# Fitting a helical minibinder to a plant ubiquitin-like domain

A phenylalanine sat on one of the target's strands, with a valine, an isoleucine, leucines and a proline helping to form the greasy site around it. The target was Ubiquitin domain-containing protein 7SL RNA1 from Brassicaceae, possibly just one domain of it, and the binder was a 92-residue, three-helix protein. Every structure and binding effect described here was computed, and none was measured.

Target sequence: MKLFFGEILSGSSFEIEVDKSDTLLLVKQKIEKSQNIPVSKQFLAVNGVVILRDDLNVEQCQIVQESRLQVFISPEQKNPNHNNDQVIQTSSTVQFS

Starting binder: PSEEEILRRLERFLRGAEKSMDKLFDEILKKKSPKKRKKILKEKRMYIRFFKSLIRAIFEEGGGGSEETFKELEDIFVAFKRAIRKKYEKED

The two are predicted to dock like this:
């Protein structure tokens, strides 16, 4: 079934194809692949209620096609230079977590 | 600290966060046209509702009450406010 997500702050929407047996982790992974948003930055809400348990599946969360789905994307927390007032390099964009 | 004291600390955090959001949106509304006020206030209510749900969920999952948990709550609130400021950065 197709689920429609709204990003909380931008108001943008997108759709993700899911099965009832998909875990929320798999749903986040599909969002990551489709929207290029890291799973670690995603917070999902169903009908205004945030669900952090990624081990629950779509059916267990009582998600249906008419559910109001939202995602909050946490901003980037830090760049690699860690407040040392270093000059930012252009091509050194390798990130590690 | 007792469970009751920990829950009171959480409620104080949520009340303080809501007041901080009120101040942020007061500042935002000063920079926006009056025509957009109703829409922005509707968005404010949605953001506060979402934030409270997020904070309660993190508190419950983290086992509640540790200093590490409250630091995480503060970090998320700071990040949430930063994202809101960026959304409304453009003036009309």
């Amino acid at each position: 079934m197709k689920l429609f997500f709204g990003e909380i702050l931008s108001g943008s929407s997108f759709e993700i194809e899911v099965d009832k047996s998909d875990t929320l982790l798999l749903v986040k992974q599909k969002i990551e692949k489709s929207q290029n948003i890291p799973v670690s930055k995603q917070f999902l809400a169903v009908n205004g209620v945030v669900i952090l348990r990624d081990d629950l599946n779509v059916e267990q969360c009582q998600i249906v096609q008419e559910s109001r789905l939202q995602v909050f994307i946490s901003p980037e927390q830090k760049n690699p230079n860690h407040n040392n007032d270093q000059v930012i390099q252009t091509s050194s964009t390798v990130q590690f977590s | 600290p007792s469970e009751e004291e920990i829950l009171r600390r959480l409620e104080r955090f949520l009340r303080g966060a809501e007041k901080s959001m009120d101040k942020l949106f007061d500042e935002i509304l000063k920079k926006k046209s009056p025509k957009k006020r109703k829409k922005i206030l509707k968005e404010k209510r949605m953001y506060i509702r979402f934030f409270k749900s997020l904070i309660r969920a993190i508190f419950e999952e983290g086992g509640g009450g540790s200093e590490e948990t409250f630091k995480e709550l503060e970090d998320i609130f700071v990040a949430f406010k930063r994202a809101i400021r960026k959304k409304y950065e453009k003036e009309d």

The binder's second helix laid Y47, F50, L54 and A57 across a surface that included the target's I8, L9, F43, V50 and L52. From the third helix, F80 met that central phenylalanine, the target's F72. Each step was made on the working design, the best one so far, and compared with it.

## Step 1: A79I

The binder's A79, on the third helix, rested against the target's P75. The predicted outcome of A79I was a gain in binding, and it became the working design.

Isoleucine kept the proline contact, the binder shifted, and its M46 reached the target's I8. A larger nonpolar side chain probably covered the proline ring better than a lone methyl group could.

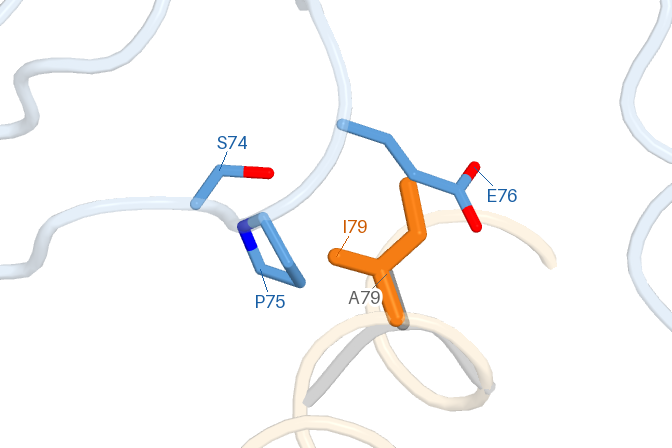
A79I near the target's S74, P75 and E76, with the old binder laid onto the new pose, the old side chain gray, the new one orange and target residues blue. In every panel, a dashed line is a polar contact in that particular model; only those that persist from model to model count as bonds in the text.

## Step 2: R82K and R85S

On the same helix, R82 formed a salt bridge with the target's E76, while R85 had no lasting partner. R82K with R85S probably made no difference to predicted binding, and the working design stayed.

Neither new residue held on to the target. Exposed salt bridges compete with water, which may explain why this one seemed dispensable.

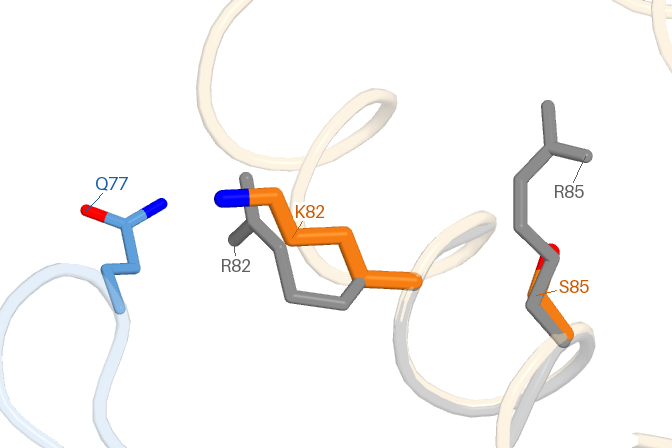
R82K and R85S near the target's Q77, with the old binder overlaid on the new pose.

## Step 3: F13M and L54V

F13, on the first helix, made no steady target contact, whereas L54, on the second, lay against the target's F43 and V50. The predicted effect of F13M with L54V was much weaker binding, so both were dropped.

M13 reached the target's F96, but V54 lost F43 and only grazed V50. Valine is shorter than leucine and less comfortable in a helix, making it the likelier cause, though it was never tried alone.

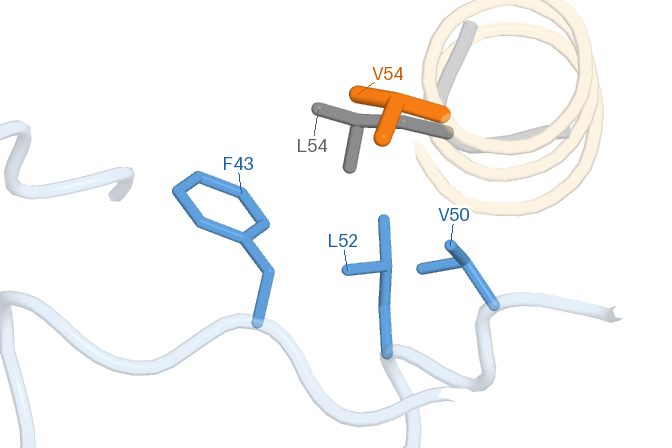
L54V beside the target's F43, V50 and L52.

## Step 4: G16Q

G16, on the first helix, had no regular contact with the target. In silico, the G16Q variant's affinity was on par with the working design, which was retained.

The pose moved, but the glutamine found no steady partner. Glutamine generally suits a helix better than glycine, yet no benefit showed here.

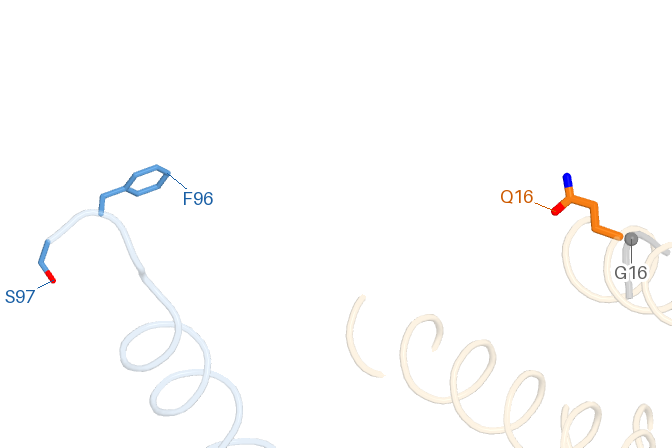
G16Q near the target's F96 and S97.

## Step 5: F50H and F77L

F50, on the second helix, nestled among the target's I8, A45, V50 and F72, while F77, on the third, had no stable contact. The F50H/F77L variant behaved in the model as a severely compromised binder and was discarded.

It could not be placed reliably on the target, so its contacts were unknown. A smaller, polar histidine would plausibly suit that oily hollow poorly, although F77L may have contributed.

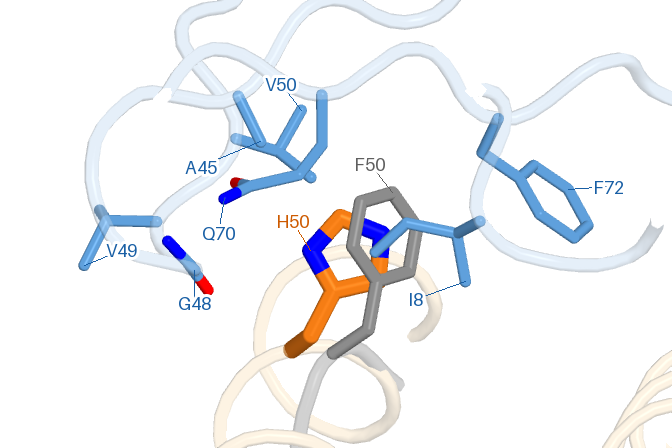
F50H among the target's I8, A45, V50 and F72.

## Step 6: Y47W and I79Y

The binder's Y47 leaned on the target's I8 and L9, and its I79 on P75. The computed outcome of Y47W with I79Y was a large loss of binding, and neither was kept.

W47 retained the same partners, and Y79 added the target's L9 and F72. However, the binder moved, losing M46's contact with I8 and a hydrogen bond from its S53 to the backbone of the target's G48. One or both bulkier rings may have pried the helices out of position.

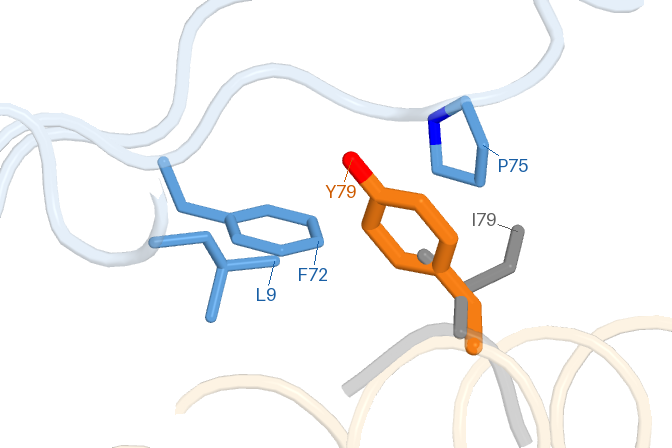
I79Y beside the target's L9, F72 and P75, with the old binder superimposed on the new pose.

## Step 7: G16M and I58Y

The binder's G16 had no target partner, and I58, on the second helix, just brushed the target's L52. G16M with I58Y was predicted to impair binding, so the working design stood.

M16 made no steady contact. Y58 settled against L52, and the binder's E61 gained hydrogen bonds to the backbone of the target's L52 and R53. These added contacts did not explain the decline.

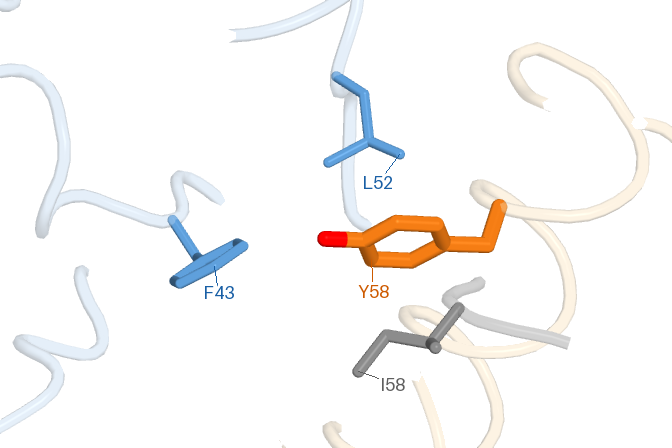
I58Y near the target's F43 and L52.

## Step 8: I79N and R82S

The binder's I79 covered the target's P75, and its R82 paired with the target's E76. The expected effect of I79N with R82S was weaker binding, and the pair was set aside.

The new asparagine still touched P75, but the salt bridge and M46's contact with I8 disappeared. Because the bridge had been lost without apparent cost in step 2, suspicion fell mainly on putting a polar amide against the proline.

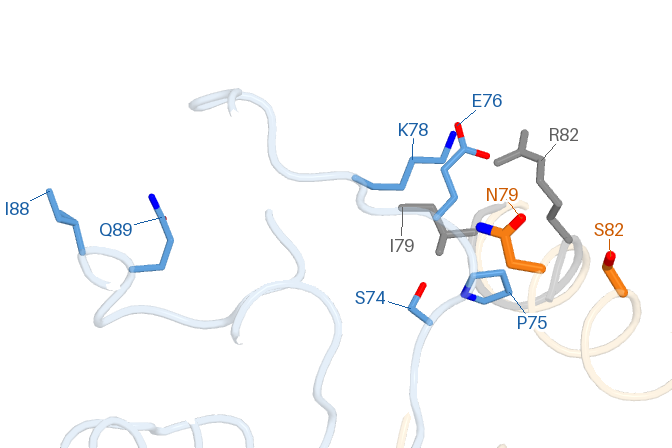
I79N and R82S near the target's S74, P75, E76 and K78.

## Step 9: M46I and D75K

M46, on the second helix, touched the target's I8, while D75, on the third, had no consistent partner. In silico, affinity with M46I and D75K roughly matched the working design, which remained unchanged.

I46 only skimmed the target's I8 and Q70, K75 found no partner, and the binder's Y47 gained a hydrogen bond to the backbone of the target's L9. Small gains and losses may have cancelled.

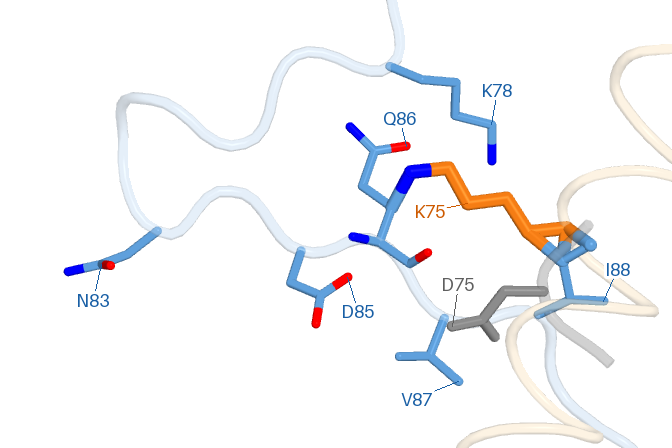
D75K near the target's K78, N83 and D85.

## Step 10: S53D and L54M

The binder's S53 touched the target's V50 and hydrogen-bonded to the backbone of G48 and V50. Next door, L54 met the target's F43 and V50. The S53D/L54M variant was modelled as a far poorer binder and was not adopted.

No dependable pose emerged. Aspartate cannot normally donate a hydrogen bond as serine does, and it would bring charge to a greasy surface. Methionine might also have fitted less snugly than leucine, and the two effects could not be separated.

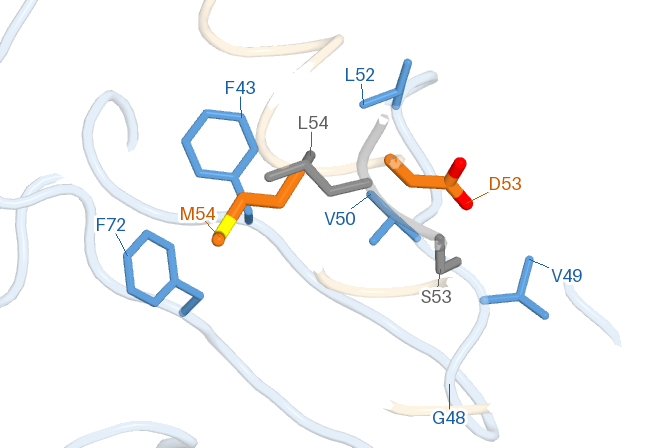
S53D and L54M beside the target's F43, G48, V50 and L52.

## Step 11: A17G and A57R

A17, on the first helix, made no lasting target contact, while A57, on the second, sat against the target's V50 and L52. The predicted outcome of A17G with A57R was a steep loss of binding, and both were left behind.

R57 still touched L52 and hydrogen-bonded to the backbone of V50, but the pose changed. A long, charged side chain may have crowded a spot suited to alanine, and G17, still without a partner, may have loosened its helix.

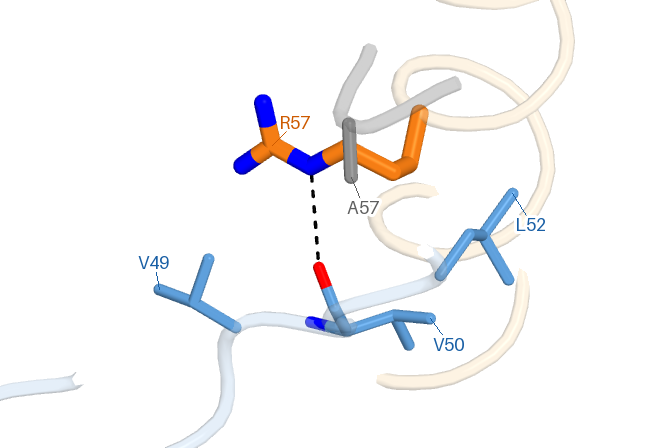
A57R beside the target's V49, V50 and L52.

## Step 12: K32F and I76R

K32 lay in a binder loop with no target partner, and I76, on the third helix, barely reached the target's F43. K32F with I76R was predicted to improve binding, and both entered the working design.

In the shifted pose, R76 lay against F43, while F32 made no steady contact. Arginine's long stem and flat charged tip can both associate with aromatic rings, which made it the more plausible contributor, though neither substitution was isolated.

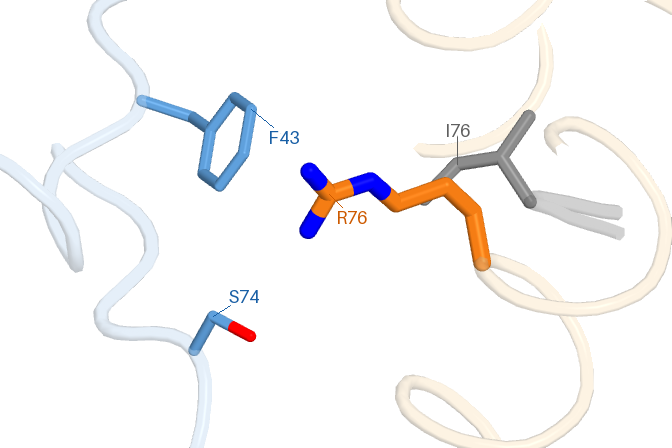
I76R near the target's F43 and S74.

## Step 13: E74F and F77L

Neither E74 nor F77, both on the binder's third helix, had a steady hold on the target. The computed effect of E74F with F77L was neither stronger nor weaker binding, so they were not carried forward.

Neither replacement gained a partner, and the binder's M46 slipped off the target's I8. That F77L was tolerated here strengthened the inference that F50H had driven the loss in step 5.

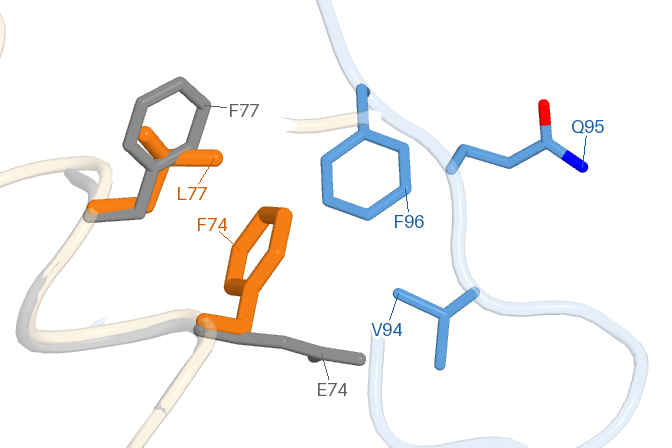
E74F and F77L near the target's V94, Q95 and F96, with the old binder laid over the new pose.

## Step 14: A83E and I84Q

On the third helix, A83 met the target's P75 and I84 lightly touched its L9. In silico, affinity with A83E and I84Q fell far below that of the working design, which was kept.

The replacements had the same partners, but the binder shifted and its K87 stopped resting against L9. Both substitutions put polar groups beside nonpolar ones, probably a poor trade for the water they had to shed.

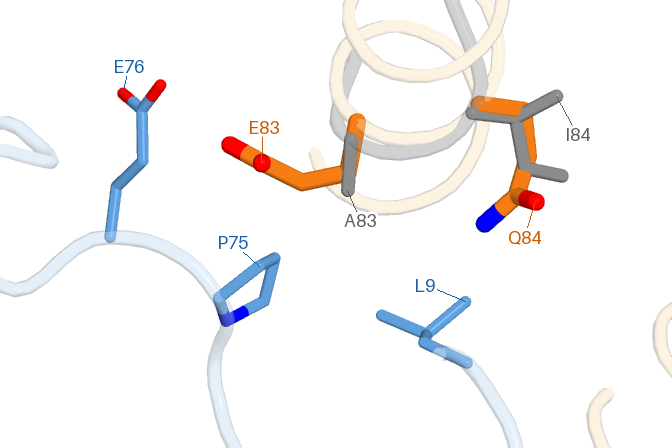
A83E and I84Q near the target's L9, P75 and E76, with the old binder overlaid on the new pose.

## Step 15: V78L

V78, on the third helix, had no persistent target contact. Variant V78L behaved computationally as a binder equivalent to the working design and did not replace it.

The pose shifted, but leucine found no partner either, suggesting that this position contributed little to the interface.

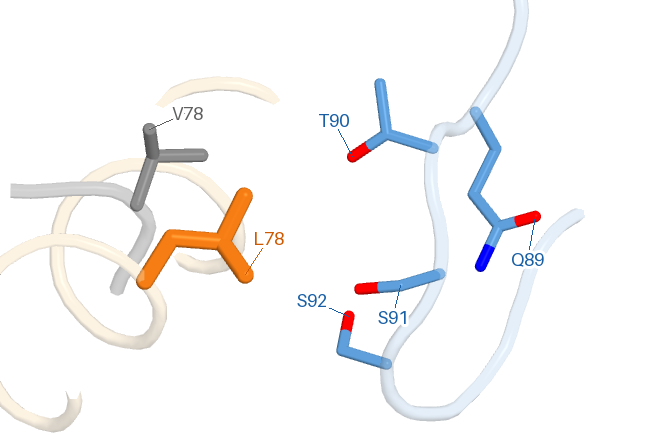
V78L near the target's Q89, T90, S91 and S92.

## Step 16: G16Q and D92Q

The binder's G16 and its terminal D92 both lacked steady target contacts. The predicted outcome of G16Q with D92Q was a gain in binding, and this became the working design.

Q16 now lay against the target's F96, Q92 had no partner, and the binder's M46 lost the target's I8. G16Q alone had been neutral in step 4, so the gain may have depended on D92Q or on the substitutions adopted in step 12.

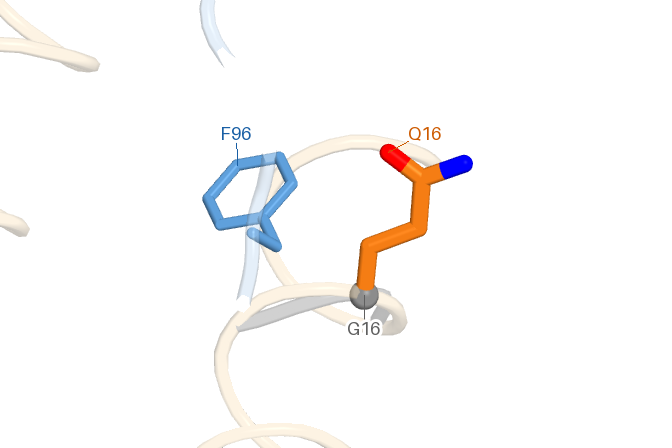
G16Q beside the target's F96, with the old binder superimposed on the new pose.

## The resulting design

The best design carried G16Q, K32F, I76R, A79I and D92Q. It was predicted to bind far better than the start, with a confidently modelled interface.

Final binder: PSEEEILRRLERFLRQAEKSMDKLFDEILKKFSPKKRKKILKEKRMYIRFFKSLIRAIFEEGGGGSEETFKELEDRFVIFKRAIRKKYEKEQ

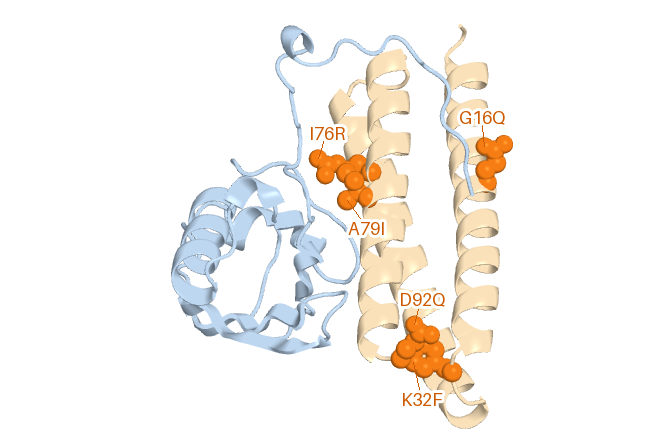
The final complex, with the target pale blue, the binder pale orange and side chains that differ from the start as orange spheres.

## What this target wants

The predictions favored a nonpolar core on the binder's second helix: phenylalanine at 50 among the target's I8, A45, V50 and F72, leucine at 54 against F43 and V50, and tyrosine at 47 over I8 and L9. Beside these, they favored small residues, with serine at 53 bonding to the target's backbone and alanine at 57 against V50 and L52.

On the third helix, the preferred arrangement had isoleucine at 79 and alanine at 83 against the target's P75, while F80 met the target's F72 and K87 bonded to the backbone of its L9. At the edges, arginine at 76 against the target's F43 and glutamine at 16 against its F96 accompanied predicted gains, each alongside another substitution.

The predictions disfavored variants that put polar or charged groups against the greasy surface, shortened L54, or installed bulkier rings at 47 and 79. Those changes all came in pairs, so individual blame remained an inference. Extra contacts were no guarantee of a gain, and a close, nonpolar fit appeared to matter more.